# Antibody Fv designs against an RhsC domain protein

The target is an RhsC domain protein from Enterobacteriaceae. Its modelled binding site lies mostly on β-strands, with a polar, arginine-bearing stretch near the N-terminus and a more hydrophobic surface further along.

Target sequence: MGRLRTQTDAAGRTTEYSPDVVTGLITRITTPDGRASAFYYNHHSQLTSATGPDGLEIRREYDEWGL

Starting heavy and light variable domains: VH: QVQLVQSGAEVKKPGASVKVSCKASGYSPDVYFINWMRQAPGQGLEWMGWILEDLGLTTYADKFQGRVTFTLDTSISTAYMELSRLRSDDTAVYYCARSKLSRSSDMAFGIWGQGTLVTVSS VL: DVVMTQSPLSLPVTLGQPASISCRSSQSLLDDFGNTYLHWYLQKPGQSPQLLIYEVSNRASGVPDRFSGSGSGTDFTLKISRVEAEDVGVYYCMQNRFVPYTFGQGTKLEIK

Predicted complex (target, then binder):
């Protein structure tokens, strides 16, 4: 079951790791300044793309054997 | 299964830099942090920070901020840790270890590299 | 930084006897969402650390059921029901709720 996870720095500020409520996969990291990264998955729970807070985008492609 | 293989031992003089590699072998569909730790001779473990696979986001422990840099070469599945302005008290075994992003239950360090001894001496 | 304090630091044990290692954190490792960020590692002589227990009480894959973890908030315990020769090494607790992540000092388990 997916729960929000946090990590806290010395100043008490938190980074949040937000899960999809159904799959439990982490879909978002939000830093204390509000900047966010997003993570997207296929129906096999494999990461297909991620976007950083500055617009950097990466993609992973998989064949039928998950490669 | 996934293994992390680190580069070989290094001997450096004070003031130099060292770059340790950590190569992942095997298939991994998950998103991982590569964490870096060190262990001075006869001492405990010290976390230095992590780098997030794919996006390259980093977190550095404040103690190492400004001296350490983590990078990735995704084409060869390799992470790097570079520590600059070396001092004799940087002598340690340096480890990389993976933790998972994709499931909240797996953020512990499940797979570790074999360690890389870095000796800093005059 | 969150301080992780282990006791004892040295633990000589007779083969087949139980062993218990305590870890205490200077701040609660339980967050508002029910997660507890406490993990245990074993470093056997000459080897890299290996994960034993994650999130207080969950055994990592391949870890024998004679290892168990318990605790809450700030006080945690690792137990070995019957110590075997292969259990020799240094045990570390680690927290990753707070940055920087911190380890305990280590508990060296030895066979008498």
């Amino acid at each position: 079951m997916g729960r929000l996870r946090t990590q806290t720095d010395a100043a008490g500020r938190t980074t949040e790791y937000s899960p999809d409520v159904v799959t439990g996969l982490i879909t978002r990291i939000t830093t204390p300044d509000g900047r966010a990264s997003a993570f997207y998955y296929n129906h096999h729970s494999q990461l297909t793309s991620a976007t950083g807070p500055d617009g950097l985008e990466i993609r992973r492609e998989y064949d039928e054997w998950g490669l | 299964q996934v293994q992390l293989v680190q580069s070989g031992a290094e001997v450096k003089k004070p003031g130099a830099s060292v770059k340790v590699s950590c190569k992942a072998s095997g298939y991994s569909p998950d998103v991982y942090f590569i964490n870096w730790m060190r262990q001075a001779p006869g001492q405990g473990l010290e976390w230095m920070g992590w780098i997030l696979e794919d996006l390259g986001l980093t977190t550095y422990a404040d103690k190492f901020q400004g001296r350490v840099t983590f990078t990735l070469d995704t084409s060869i599945s390799t992470a790097y840790m570079e520590l600059s302005r070396l001092r004799s008290d940087d002598t340690a075994v340096y480890y990389c270890a993976r933790s998972k992003l994709s499931r909240s239950s797996d953020m512990a360090f499940g797979i570790w590299g074999q360690g890389t001894l870095v000796t800093v001496s005059s | 930084d969150v301080v992780m304090t282990q006791s004892p630091l040295s633990l000589p044990v007779t083969l087949g006897q139980p062993a218990s290692i305590s870890c205490r954190s200077s701040q609660s490792l339980l967050d508002d969402f029910g997660n507890t960020y406490l993990h245990w590692y074993l470093q056997k002589p000459g080897q890299s650390p290996q994960l034993l227990i994650y999130e207080v009480s969950n055994r990592a894959s391949g870890v024998p059921d004679r290892f168990s973890g318990s605790g809450s908030g700030t006080d945690f315990t690792l137990k070995i029901s019957r110590v075997e020769a292969e259990d020799v090494g240094v045990y570390y607790c680690m927290q990753n709720r707070f940055v920087p992540y911190t380890f305990g000092q280590g508990t060296k388990l030895e066979i008498k």

Residues are numbered sequentially along each chain, not by an antibody scheme. At the start, the light chain lies against target R3 to T8, while the heavy chain covers the surface around target Y17, I29, F39 and I58. Every structure and outcome here comes from computational prediction, with nothing measured in the lab. Each design makes one change to the current lead, beginning with the starting Fv.

1. After light V99L, predicted affinity for the target is higher. In CDR-L3, valine and leucine both make a backbone-to-backbone hydrogen bond with target T8, but the longer leucine also packs against target D9. That extra reach probably explains the gain, which comes despite heavy Y27 losing contact with target G66. This design becomes the current lead.

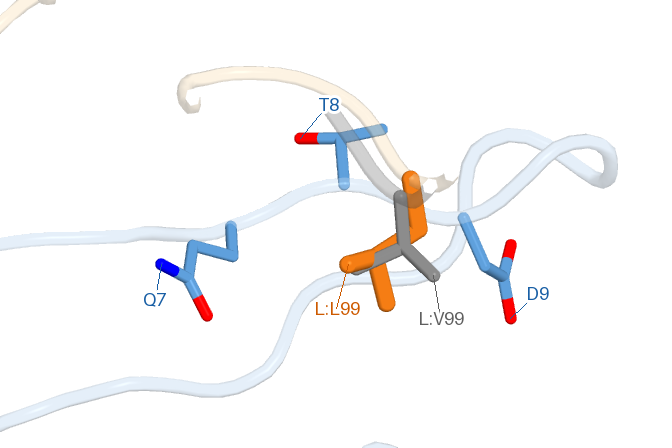
Light V99L beside target Q7, T8 and D9, with the old side chain in gray, the new one in orange and target residues in blue. Throughout, dashed lines are the polar contacts of just the one model drawn; the discussion ignores those that don't recur across predictions.

2. Versus the current lead, heavy L55S is predicted to bind far worse. This CDR-H2 leucine rests against target F39, A50, T51 and G52, whereas the serine variant cannot be placed reliably on the target. A small polar side chain presumably leaves this largely nonpolar patch uncovered. Leucine stays.

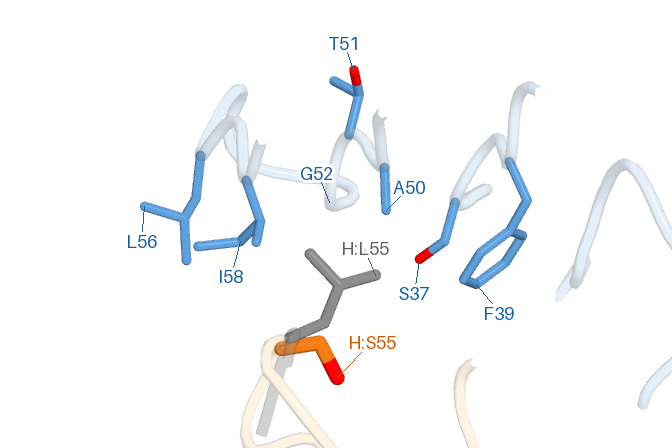
Heavy L55S laid onto the earlier design's pose, near target F39, A50, T51 and G52.

3. Following light Y37T, the complex shows roughly unchanged binding in the prediction. The CDR-L1 tyrosine hydrogen-bonds to the backbone of target T6, while the shorter threonine only grazes target R5. That hydrogen bond seems to contribute little, and the current lead keeps its tyrosine.

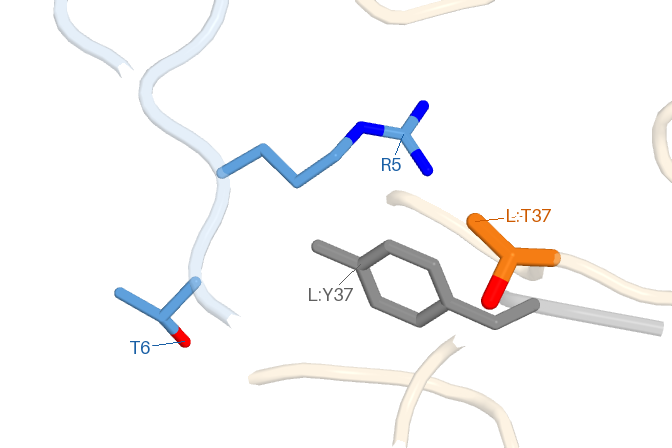
Light Y37T with target R5 and T6.

4. Light L99S is flagged as probably looser than the current lead in modelled binding. Serine preserves the backbone hydrogen bond with target T8 but gives up the packing on target D9, and light N35 loses a hydrogen bond to target R5. Valine, serine and leucine all make the backbone bond, so leucine's advantage likely lies in its larger nonpolar side chain. It is retained.

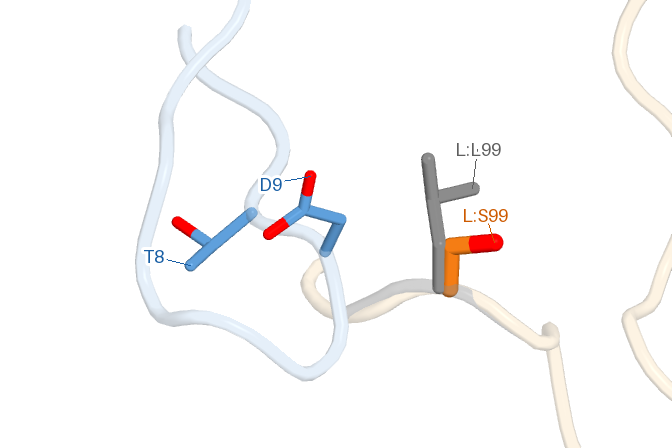
Light L99S with target T8 and D9.

5. If heavy S102F is tested, it is expected to come out behind the current lead. The CDR-H3 serine pairs its backbone with that of target I26 and sits against target Y41. Phenylalanine trades both contacts for packing on target L25, suggesting that the bulky ring interferes with the loop's close approach. The change is dropped.

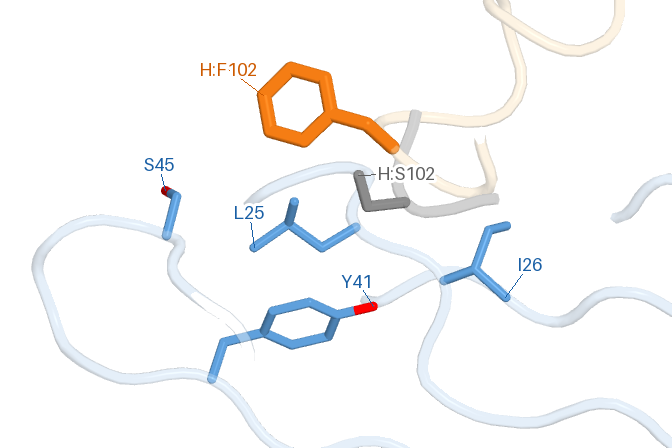
Heavy S102F among target L25, I26, Y41 and S45.

6. Swap in light N35D and the Fv ends up a stronger predicted binder. In CDR-L1, asparagine hydrogen-bonds to the backbone of target L4 and to target R5, and also packs against that arginine. Aspartate replaces these contacts with a salt bridge to R5, and the charge pairing plausibly drives the gain. Heavy-chain contacts shift as well: heavy L57 picks up target I29 and T31, heavy F33 moves from target Y17 to I29, and heavy D30 loses a backbone hydrogen bond to target R60. This design becomes the current lead.

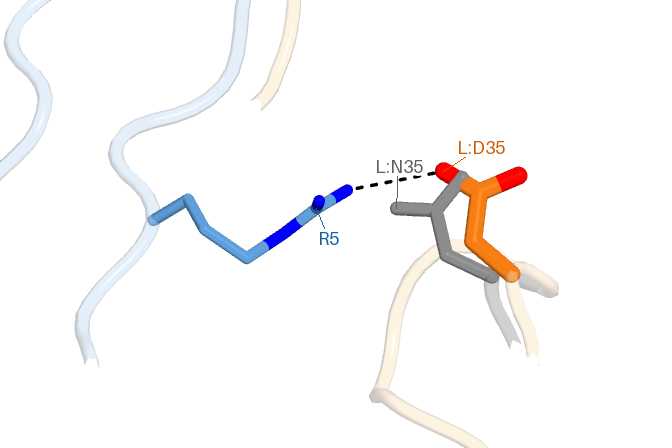
Light N35D beside target R5, with the old binder laid onto the new pose.

7. After heavy L52Y, computed affinity is much lower. Leucine at this CDR-H2 position packs against target F39, and with tyrosine there is no dependable model of the complex. The larger, hydroxyl-bearing ring may not fit the space beside F39, though no contacts are available to confirm this. Leucine stays.

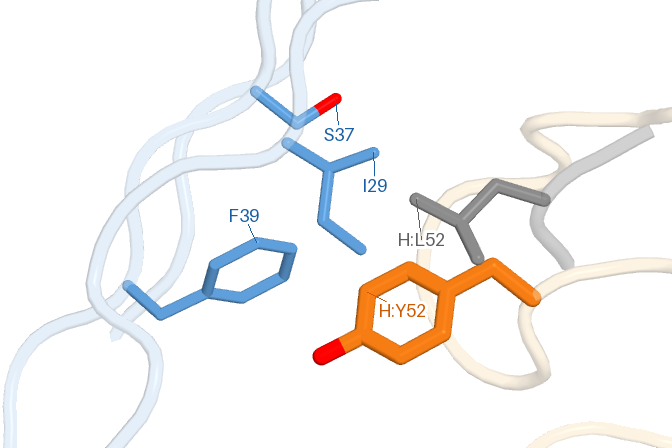
Heavy L52Y with target I29, S37 and F39.

8. Compared with the current lead, light F33Y is predicted to bind far worse. The CDR-L1 phenylalanine lies against target R3 and R5. Tyrosine lies against target R3 and L4 instead, adding a backbone hydrogen bond to R3, while heavy L57 loses target A36. Taking the ring off R5 may be costly, but the contacts do not fully explain so large an effect from one hydroxyl. Phenylalanine is kept.

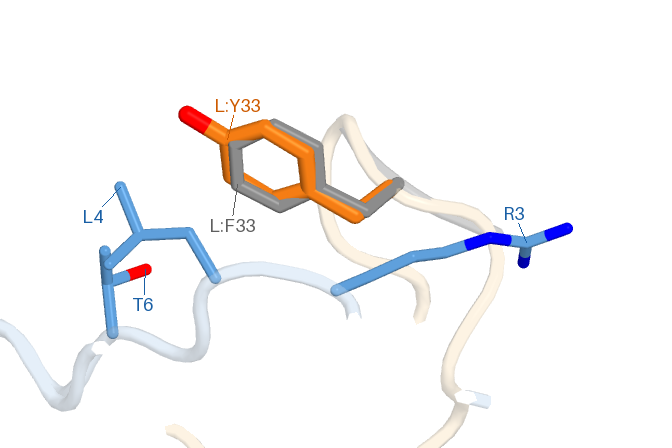
Light F33Y near target R3, L4 and T6, with the old binder laid onto the new pose.

9. Following heavy W50H, the complex shows severely impaired binding in the model. The CDR-H2 tryptophan only brushes target T15, Y17, I29 and T31, and histidine keeps just a faint contact with Y17. The salt bridge from light D31 to target R5 also disappears. The large indole may fill space or support neighboring loops in a way the smaller, more polar ring cannot. Tryptophan remains.

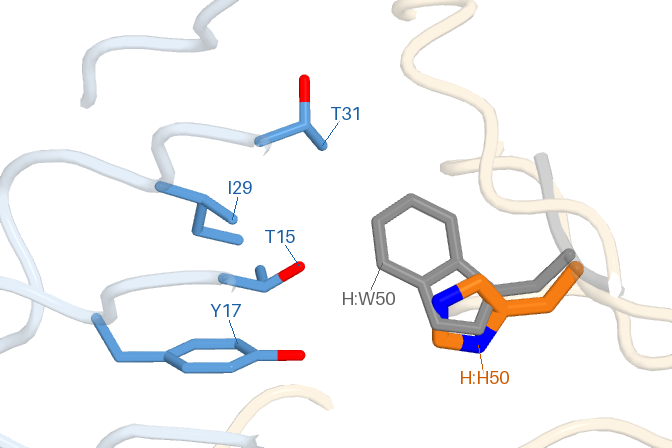
Heavy W50H with target T15, Y17, I29 and T31.

10. Heavy D54I is flagged by the prediction as probably much looser than the current lead. Both side chains pack on target I58 from CDR-H2, so the direct contact does not explain the drop. Although contacts appear elsewhere, heavy V31 loses target F39, and heavy L57 loses target R35 and A36. Isoleucine may distort the loop, and it removes a charge that pairs with target R60 in some other designs. Aspartate stays.

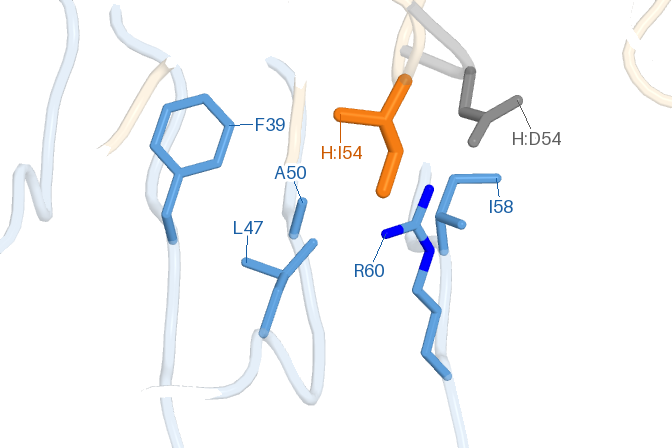
Heavy D54I near target F39, I58 and R60, with the old binder laid onto the new pose.

11. If heavy L57I is tested, it is expected to finish far behind the current lead. This CDR-H2 leucine spans target I29, T31, R35, A36 and P53, whereas isoleucine merely skims target S37 and P53. Light D31 and D35 also lose their salt bridges to target R5. The two side chains are the same size, so branching closer to the backbone probably spoils the fit and shifts the whole Fv. The change is dropped.

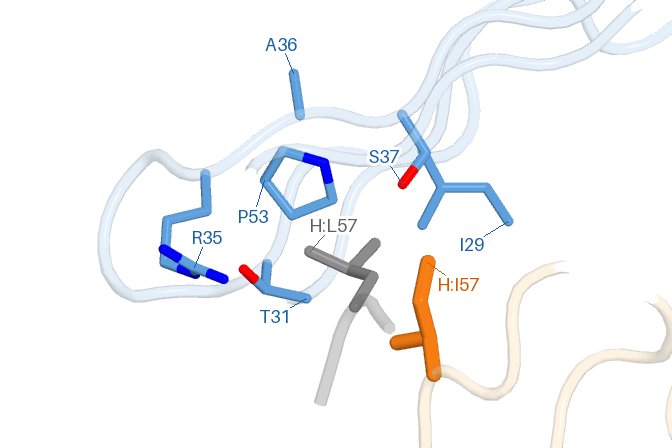
Heavy L57I among target I29, T31, R35, A36, S37 and P53.

12. Swap in heavy G56I and the Fv is modelled as a much weaker binder. The CDR-H2 glycine makes only glancing contact with target R35, P53 and L56. Isoleucine packs on target L56, but neighboring heavy L57 loses target A36. Glycine may permit a backbone turn that a β-branched residue strains, and it is retained.

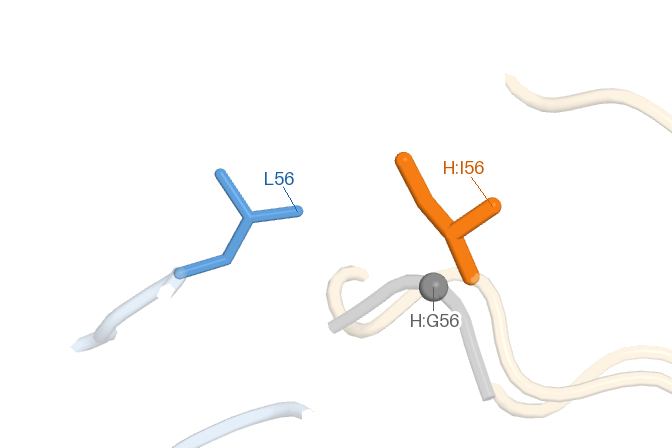
Heavy G56I beside target L56.

13. After heavy S104V, predicted affinity is higher. The CDR-H3 serine hydrogen-bonds to target R5, while valine packs against target R5, Q7 and Y17. Covering the tyrosine ring and the carbon stretches of the two polar side chains appears to be worth more than that bond. The gain also survives the loss of hydrogen bonds from heavy R103 to target T23 and from light Y37 to target R5. This design becomes the current lead.

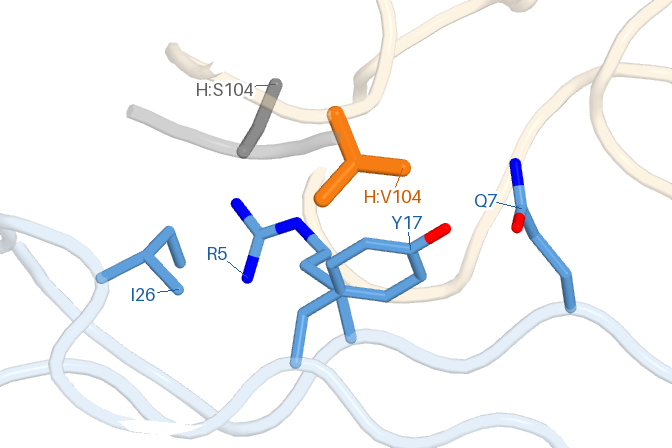
Heavy S104V with target R5, Q7, Y17 and I26.

14. Versus the current lead, heavy P29Y is predicted to bind about equally well. In CDR-H1, proline's backbone accepts a hydrogen bond from target R60, whereas tyrosine packs against target R60 and Y62. The exchange looks roughly even, and proline stays.

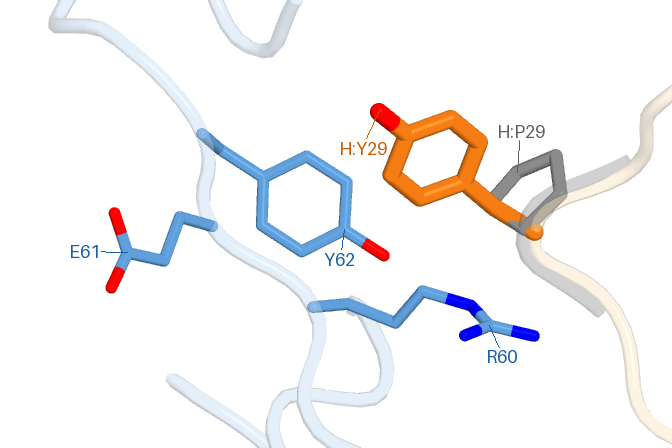
Heavy P29Y with target R60, E61 and Y62.

15. Following heavy F33M, the complex shows weaker computed binding. This CDR-H1 phenylalanine contacts target I29, while methionine contacts target Y17 instead. Heavy V104 loses its packing on target Q7, although heavy L52 picks up target I29 and CDR-H3 gains hydrogen bonds. The contacts give no clear explanation, but a rigid ring may support this region better than a flexible chain. Phenylalanine is kept.

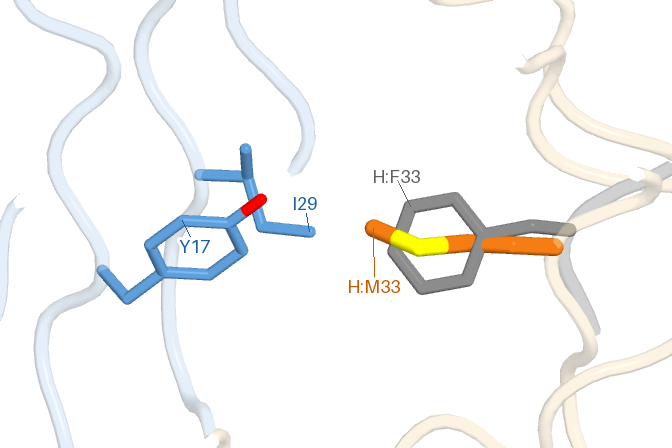
Heavy F33M with target Y17 and I29.

The best design overall is design 13, which carries light V99L, light N35D and heavy S104V. It is predicted to bind far better than the starting Fv, and its interface is modelled with confidence.

Final sequences: VH: QVQLVQSGAEVKKPGASVKVSCKASGYSPDVYFINWMRQAPGQGLEWMGWILEDLGLTTYADKFQGRVTFTLDTSISTAYMELSRLRSDDTAVYYCARSKLSRVSDMAFGIWGQGTLVTVSS VL: DVVMTQSPLSLPVTLGQPASISCRSSQSLLDDFGDTYLHWYLQKPGQSPQLLIYEVSNRASGVPDRFSGSGSGTDFTLKISRVEAEDVGVYYCMQNRFLPYTFGQGTKLEIK

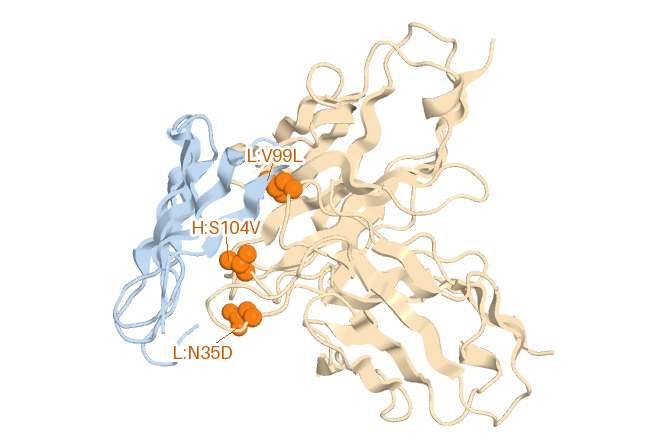
The whole final complex, with the target in pale blue, the binder in pale orange and side chains that differ from the start as orange spheres.

On the polar side of this target, the predictions favor negative charge and close packing around target R5: aspartate at light 35 alongside light D31, phenylalanine at light 33, and valine at heavy 104, which also reaches target Q7 and Y17. At light 99 they favor leucine, which adds side-chain packing to a backbone hydrogen bond with target T8.

On the hydrophobic side, they favor leucines at heavy 52, 55 and 57, which together cover target F39, I29 and their neighbors. These are best accompanied by tryptophan at heavy 50, aspartate at heavy 54, glycine at heavy 56 and phenylalanine at heavy 33. Light 37 and heavy 29 each tolerate the one alternative tried.

The changes to avoid are serine at heavy 55 or light 99, added bulk at heavy 52, 56 or 102, a smaller ring at heavy 50, isoleucine at heavy 54 and methionine at heavy 33. Even the conservative-looking heavy L57I and light F33Y carry large predicted penalties, so side-chain shape appears to matter here as much as chemical class.